# A nanobody against a Sphingomonas DUF6916 protein

The starting design is a nanobody that lays its CDR3 along a strand of the target, a DUF6916 domain-containing protein from an unclassified Sphingomonas.

Target: MTVKFELTTFAPHVGTVFEATAHGYDEVLTLVEARPSRRAIEGADGQPFSLLLQGRRTDLYFNSGLVTLHHAVLGTMELAISPLGPRPDGTFEYQIVFN

Starting nanobody: QVQLQESGGGLVQPGGSLRLSCAASGSNVEFMVEGWYRQAPGKQREQVATIDSNGTINYADSVKGRFTISRDNAKNTVYLQMNSLKPEDTAVYYCNAKHKENPYITLISWGQGTQVTVSS

Backbone model:
């Protein structure tokens, strides 16, 4: 079963946090940006978009894969996350891509 | 499991030089010493210099041209050569290493830190 999310699902929640869990580890991810992809796929169902999230921990990061995300308004979802690398303060950025 | 030991800190006059070392040890963990961070009193920890597994080096703008990071793989040691030191460089310097805990999680280990004080 595929759950469809749209940019408008997430855009109102920029600046809010998601509690991320995977494999016995957790992180708090702040949604920093929700943006459309530069080129939408013609004929595709919906507008492709991405989310930029920033973690708080400096002692771990999630590798690419599925994580469980909990949001106070949006509820619980399971999404594929990809690390983009560390910020200067040692926390990590992540991307979630929706096609 | 991964232990990091920083050394080489101390008191130095402005314009002086110090060389920091980060020696890594651990019995059965694949790890990579990534670089150096620093934290001054009352400030957030900040990246100073990193060197990744491909040898790609990145410096904070405030240290470019004065600091040089290098790695000696035979000794599992990463160095930070600090030249033209300024009072603003005063901080505790930490190195870190990452290691893959499992396919889903990478852990970051931090050393205890070495104090660098630049004062006349």
């Amino acid at each position: 079963m595929t759950v469809k999310f749209e940019l408008t699902t997430f855009a109102p929640h920029v600046g809010t946090v998601f509690e991320a869990t995977a494999h016995g580890y957790d992180e708090v991810l702040t949604l920093v940006e929700a943006r459309p992809s530069r080129r939408a796929i013609e004929g595709a169902d919906g507008q492709p978009f991405s989310l930029l999230l920033q973690g708080r921990r400096t002692d771990l990061y999630f590798n690419s894969g599925l994580v469980t995300l909990h949001h106070a308004v949006l509820g619980t979802m399971e999404l594929a996350i990809s690390p983009l690398g560390p910020r200067p303060d040692g926390t990590f950025e992540y991307q979630i891509v929706f096609n | 499991q991964v232990q990091l030991q920083e050394s080489g800190g101390g008191l130095v006059q402005p314009g002086g030089s110090l060389r920091l070392s980060c020696a890594a040890s651990g019995s059965n963990v694949e790890f990579m010493v990534e670089g150096w961070y620093r934290q001054a009193p009352g400030k957030q920890r900040e990246q100073v210099a990193t060197i990744d597994s491909n040898g790609t080096i990145n410096y904070a703008d405030s240290v470019k041209g004065r600091f040089t990071i290098s790695r000696d793989n035979a000794k599992n040691t990463v160095y930070l050569q600090m030249n033209s030191l300024k009072p603003e460089d005063t901080a505790v310097y930490y190195c870190n290493a990452k290691h893959k805990e499992n396919p889903y999680i990478t852990l970051i280990s931090w050393g205890q830190g070495t104090q660098v004080t630049v004062s006349s």

Numbering runs sequentially along each chain, without an antibody scheme. Binder Tyr104, Thr106 and Ile108 form backbone hydrogen bonds with target Asn63, Tyr61 and Asp59, respectively. Framework Gln47 and Trp110 meet target Pro88 and Thr58. All structures and binding effects here are computed, not measured. Substitutions always refer to the binder.

## p.Tyr104Met + p.Thr106Val + p.Ile108Val

Tyr104 rests against target His23, Thr106 contacts target Tyr61 and Asn63, and Ile108 covers target Asp59, Tyr61 and Phe92. Versus the start, this candidate is probably an equally good binder and is not kept. Met104 spreads across target Ala22 and Phe62 through Gly65, but hydrogen bonds from binder positions 98 and 106 disappear, possibly offsetting that packing.

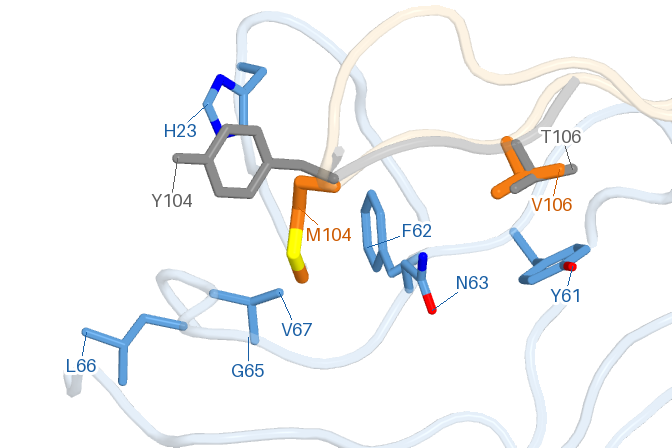
p.Tyr104Met + p.Thr106Val near target His23, Tyr61 and Asn63, with old side chains gray, new ones orange and target residues blue. These views use one predicted model apiece and draw its polar contacts as dashes; the text counts only contacts that most of the models share.

## p.Lys98Ala

Lys98 in CDR3 hydrogen-bonds to target Tyr61. After this substitution, the binder is predicted to hold on more tightly, and it becomes the current lead. Ala98 makes no lasting contact, Ile108 gains target Leu60, and Glu101 loses its bond to target Tyr25. Perhaps desolvating lysine costs more than its hydrogen bond repays.

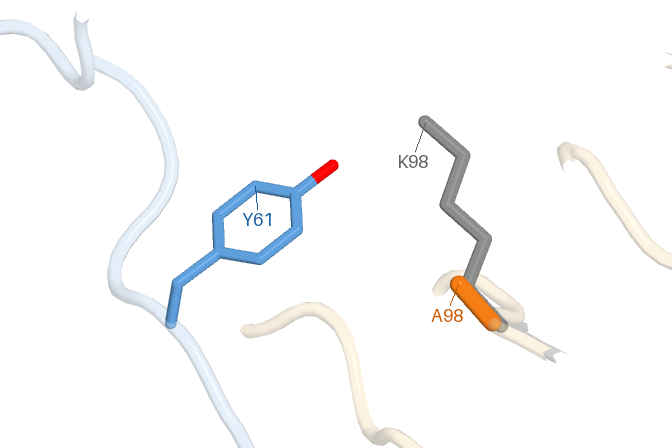
p.Lys98Ala beside target Tyr61.

## p.Ile105Val

Ile105 lies against target Tyr25, Leu60 and Phe62. Predicted binding is steady, so isoleucine stays. Valine gives up Leu60 but keeps both aromatic partners, which seems sufficient.

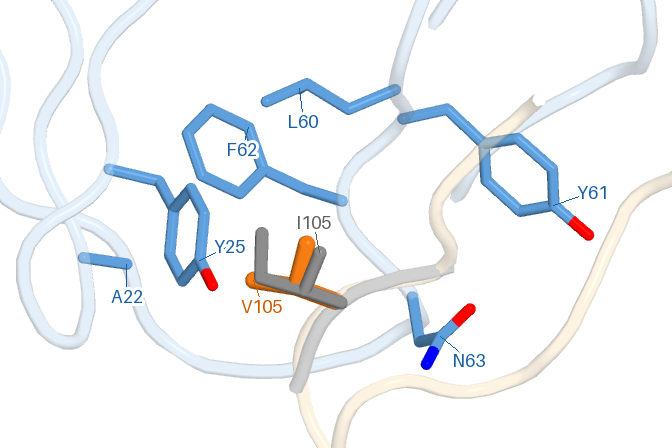
p.Ile105Val among target Tyr25, Leu60 and Phe62.

## p.Tyr104Val + p.Ile105Thr + p.Leu107Phe

These CDR3 residues together cover target His23, Tyr25, Leu60 and Phe62. Modelled association is strongly disfavored relative to the current lead. Val104 adds target Ala22 and Phe107 adds target Tyr25, but positions 105 and 108 lose target Leu60, and Asn102 and Trp110 also shed contacts. Polar threonine may suit this hydrophobic patch poorly.

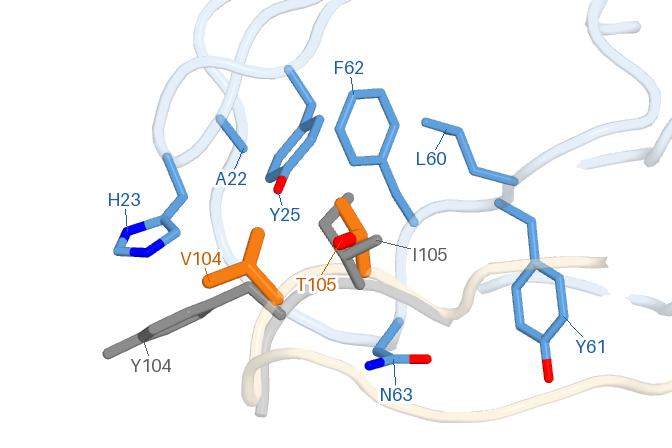
p.Tyr104Val + p.Ile105Thr near target His23, Tyr25 and Phe62.

## p.Val33Arg + p.Thr106Val + p.Ile108Val

Val33 in CDR1 has no stable partner, while Thr106 and Ile108 line the target strand. The predicted consequence for complex formation is a gain, making this the current lead. Arg33 reaches target Pro86, and both valines preserve the backbone pairing. The added reach may help, though no candidate isolates it.

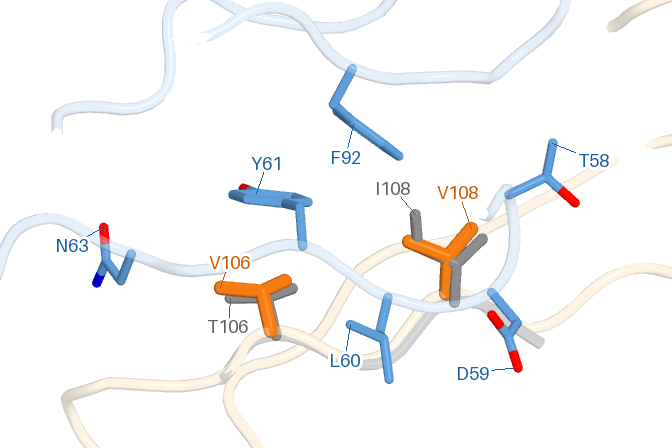
p.Thr106Val + p.Ile108Val along target Asp59, Tyr61, Asn63 and Phe92.

## p.Leu107Met

Leu107 touches target Leu60. Versus the current lead, this variant probably binds equally well and is set aside. Methionine keeps the same contact, suggesting that either aliphatic chain serves.

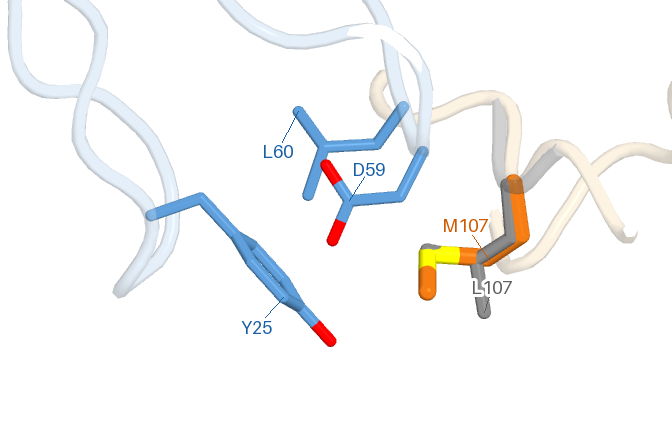
p.Leu107Met beside target Tyr25 and Leu60.

## p.Glu34Thr + p.Ile57Thr + p.Tyr104Met

Glu34 in CDR1 and Ile57 in CDR2 lack persistent contacts, while Tyr104 meets target His23. After these substitutions, the modelled grip is much looser than the current lead's. Met104 again packs broadly, and neither threonine engages the target. The contacts do not explain the loss.

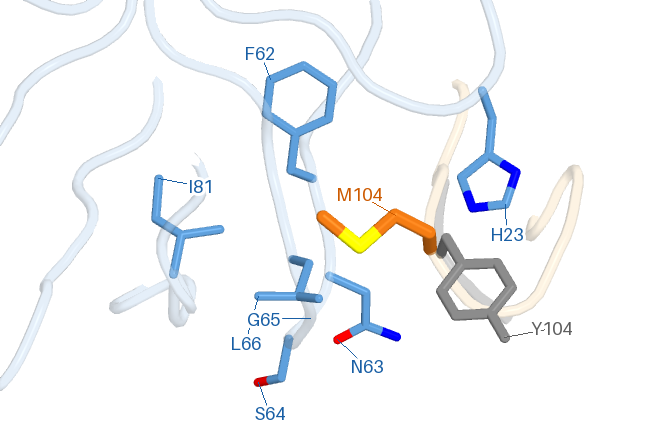
p.Tyr104Met near target His23, Phe62 and Gly65.

## p.Tyr104Arg + p.Val106Phe + p.Leu107Phe

The outgoing side chains touch target His23, Leu60, Tyr61 and Asn63. Predicted binding is far lower than the current lead's. Arg104 nevertheless bonds to the backbone of target Leu66, and Phe107 reaches target Tyr25. Two neighboring rings may be too bulky for the paired strand.

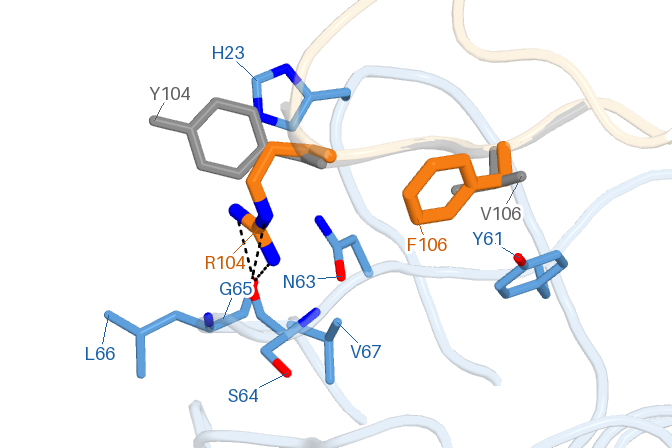
p.Tyr104Arg + p.Val106Phe near target Tyr61, Asn63 and Leu66.

## p.Glu101Leu + p.Pro103Glu + p.Val106Asn

In CDR3, Glu101 grazes target Tyr25, the Pro103 backbone bonds to target Asn63, and Val106 contacts target Tyr61 and Asn63. Computed association is favored, and this candidate becomes the current lead. The backbone bonds persist, and Asn106 keeps only Tyr61. No new contact explains the gain, though a polar residue may suit position 106.

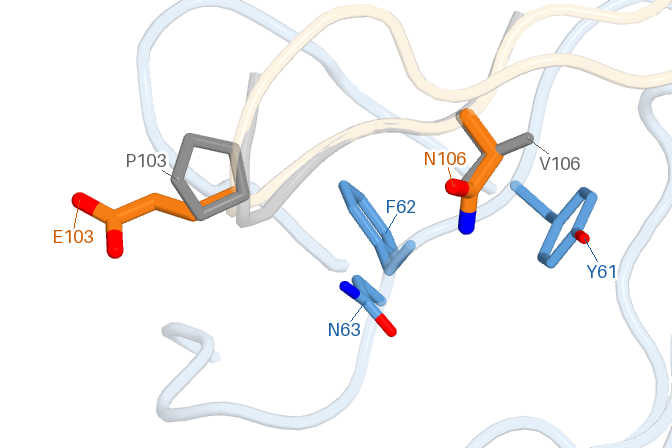
p.Pro103Glu + p.Val106Asn beside target Tyr61, Phe62 and Asn63.

## p.Tyr104Arg + p.Ile105Pro + p.Val108Leu

Tyr104 meets target His23, Ile105 covers target Tyr25 and Phe62, and Val108 sits against target Asp59, Tyr61 and Phe92. The expected effect on complex formation is a large loss. The model cannot place this binder reliably, so its contacts are unknown. Proline restricts the backbone and may disrupt strand pairing.

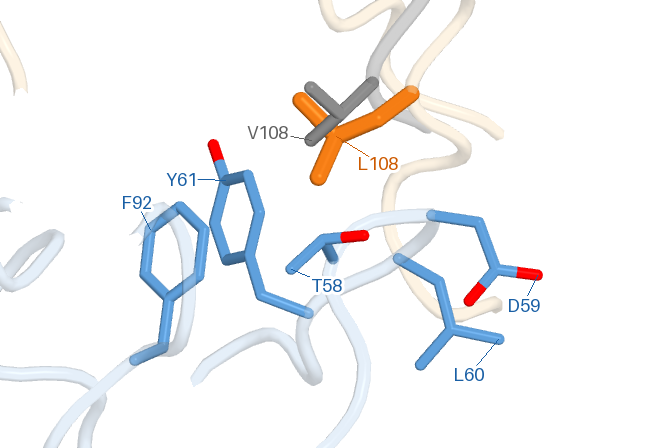
p.Val108Leu with target Asp59, Tyr61 and Phe92.

## p.Met32Leu + p.His99Tyr + p.Tyr104Arg

Met32 in CDR1 brushes target Tyr61, His99 in CDR3 has no regular partner, and Tyr104 touches target His23. This variant probably binds as well as the current lead, which stays. Arg104 bonds to the target backbone at Asn63, Ser64 and Leu66, perhaps merely replacing bonds to water.

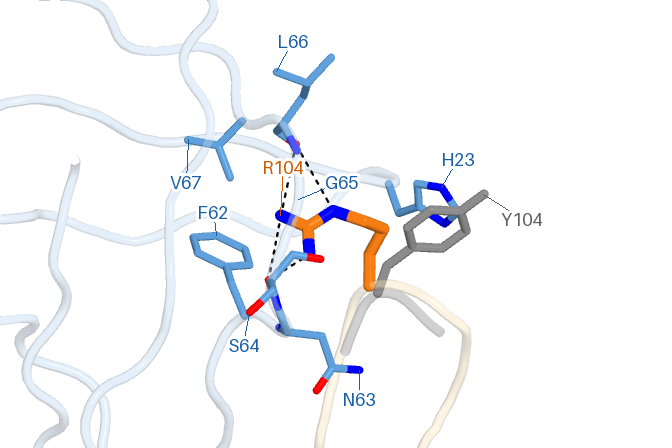
p.Tyr104Arg near target Asn63, Ser64 and Leu66.

## p.Leu101Arg + p.Tyr104Phe + p.Asn106Val

Leu101 skims target Tyr25, while Tyr104 and Asn106 lean on target His23 and Tyr61. After these substitutions, the binder is expected to hold more loosely than the current lead. Arg101 hydrogen-bonds to target Tyr25 and Phe104 adds target Gly65, but Val108 loses target Tyr61. Removing the polar Asn106 side chain may contribute.

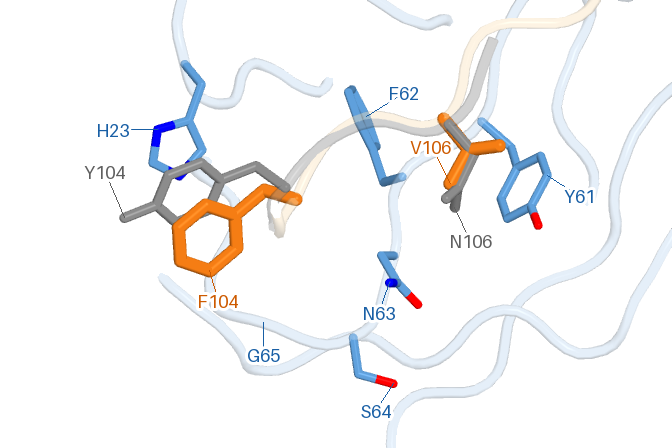
p.Tyr104Phe + p.Asn106Val near target His23, Tyr61 and Gly65.

## p.Met32Leu + p.Lys100Pro + p.Tyr104Met

Met32 and CDR3 Lys100 lightly contact target Tyr61 and Asn63, respectively, and Tyr104 rests on target His23. Predicted binding is higher, so this becomes the current lead. Met104 adds packing with target Ala22, Phe62, Asn63 and Gly65, and Glu103 gains target His23, although Leu107 leaves target Leu60. Pro100 has no steady partner but may stiffen the loop. Methionine packs similarly in earlier candidates that bring no gain, so the combination probably matters.

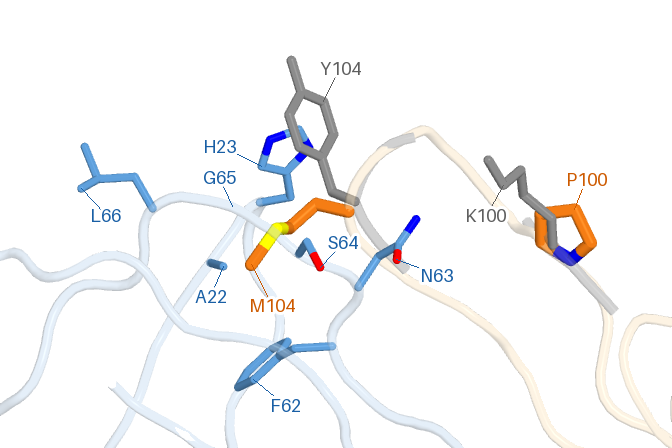
p.Lys100Pro + p.Tyr104Met with target Ala22, His23, Phe62 and Asn63.

## p.Asn106Leu

Asn106 pairs with and lies against target Tyr61. With leucine, modelled association is strongly disfavored relative to the current lead. Leu106 adds target Asn63, but binder Tyr37, Glu103 and Val108 lose target Gly90, His23 and Phe92, respectively. The larger nonpolar side chain may shift the whole interface.

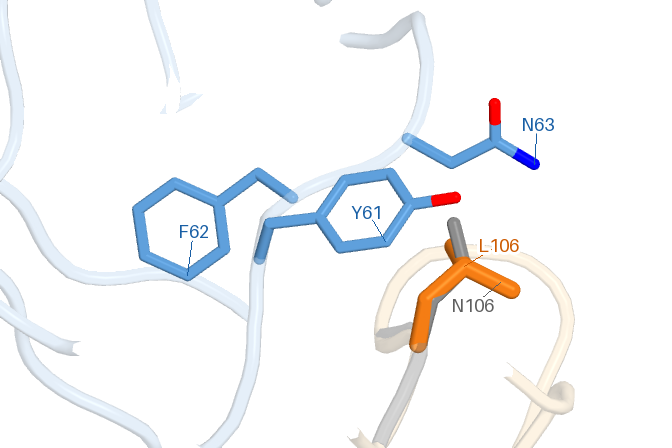
p.Asn106Leu beside target Tyr61, Phe62 and Asn63.

## p.Asp52Thr + p.Ile57Leu + p.Asn106Ala

Asp52 and Ile57 in CDR2 have no sustained contacts, while Asn106 meets target Tyr61. The computed consequence for complex formation is a loss, and the current lead stays. The contacts are unchanged and offer no explanation. The missing amide or an indirect CDR2 effect could be responsible.

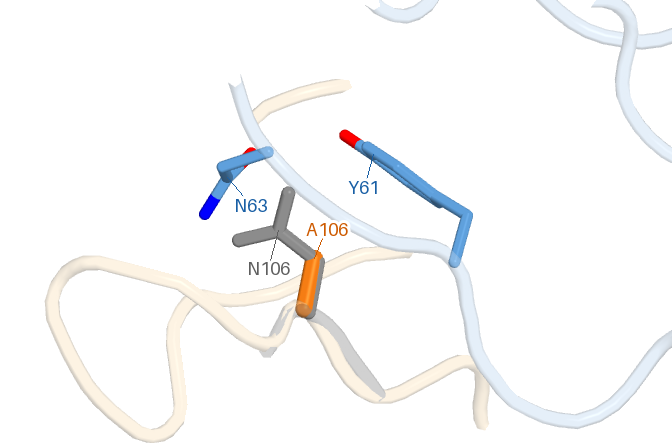
p.Asn106Ala beside target Tyr61 and Asn63.

## p.Leu32Phe + p.Asn102Phe + p.Ile105Leu

Leu32 and CDR3 Asn102 just reach target Tyr61 and His23, while Ile105 covers target Tyr25 and Phe62. Versus the current lead, this is probably a much weaker binder. Phe32 engages target Tyr61, Phe102 meets target His23 and Tyr25, and Leu105 keeps its partners, but Glu103 loses target His23. The added bulk or altered branching may strain the fit.

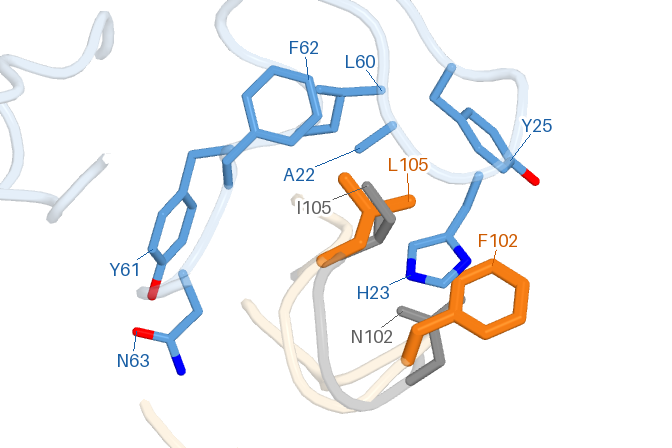
p.Asn102Phe + p.Ile105Leu near target His23, Tyr25 and Phe62.

## p.Asn102Asp

Asn102 grazes target His23. After this substitution, the binder is predicted to hold about as tightly as the current lead, so asparagine stays. Asp102 hydrogen-bonds to that histidine and Ile105 now touches it, but desolvating a carboxylate may cancel the benefit.

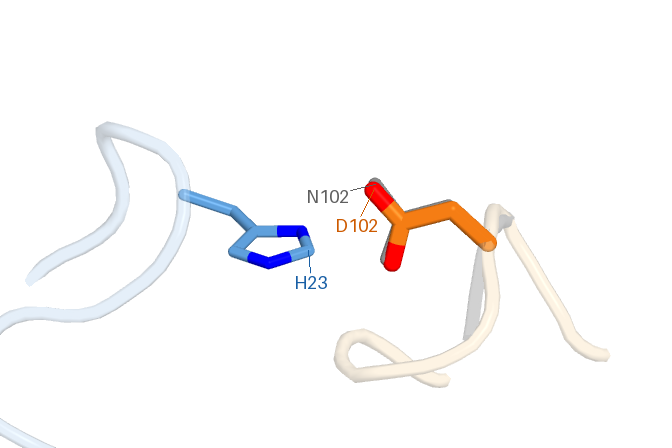
p.Asn102Asp beside target His23.

## The resulting design

The best design comes from the p.Met32Leu + p.Lys100Pro + p.Tyr104Met candidate: QVQLQESGGGLVQPGGSLRLSCAASGSNVEFLREGWYRQAPGKQREQVATIDSNGTINYADSVKGRFTISRDNAKNTVYLQMNSLKPEDTAVYYCNAAHPLNEMINLVSWGQGTQVTVSS

It carries p.Met32Leu + p.Val33Arg + p.Lys98Ala + p.Lys100Pro + p.Glu101Leu + p.Pro103Glu + p.Tyr104Met + p.Thr106Asn + p.Ile108Val. It is predicted to bind far better than the start, with a confidently modelled interface.

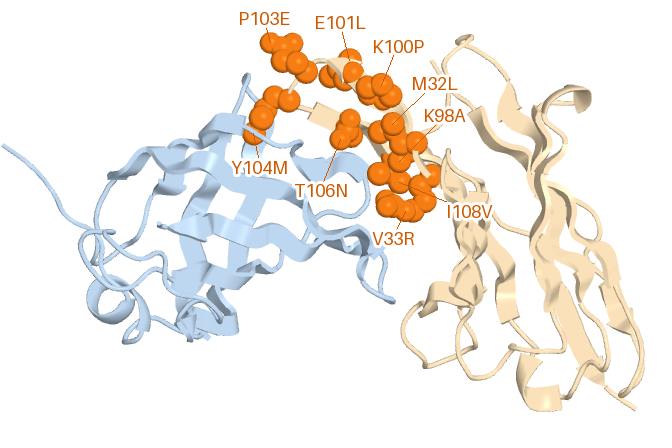
The final complex, with the target pale blue, the binder pale orange and side chains that differ from the start as orange spheres.

## What this target wants

The predictions favor a CDR3 whose backbone at 104, 106 and 108 pairs with target Asn63, Tyr61 and Asp59. Binder Arg33, Tyr37, Gln47 and Trp110 support it at target Pro86, Gly90, Pro88 and Thr58.

Along the binder, they favor alanine over lysine at 98, isoleucine or valine at 105 against target Tyr25 and Phe62, and compact, polar asparagine at 106. Leucine or methionine serves at 107, and valine or isoleucine at 108. Flexible methionine packs most broadly at 104, though its only predicted gain comes alongside Leu32 and Pro100.

The clearest thing to avoid is leucine at 106. Phenylalanine at 32, 102, 106 or 107 and threonine, proline or leucine at 105 also accompany large predicted losses, but are tested only in combinations. Extra contacts alone often leave predicted binding no better.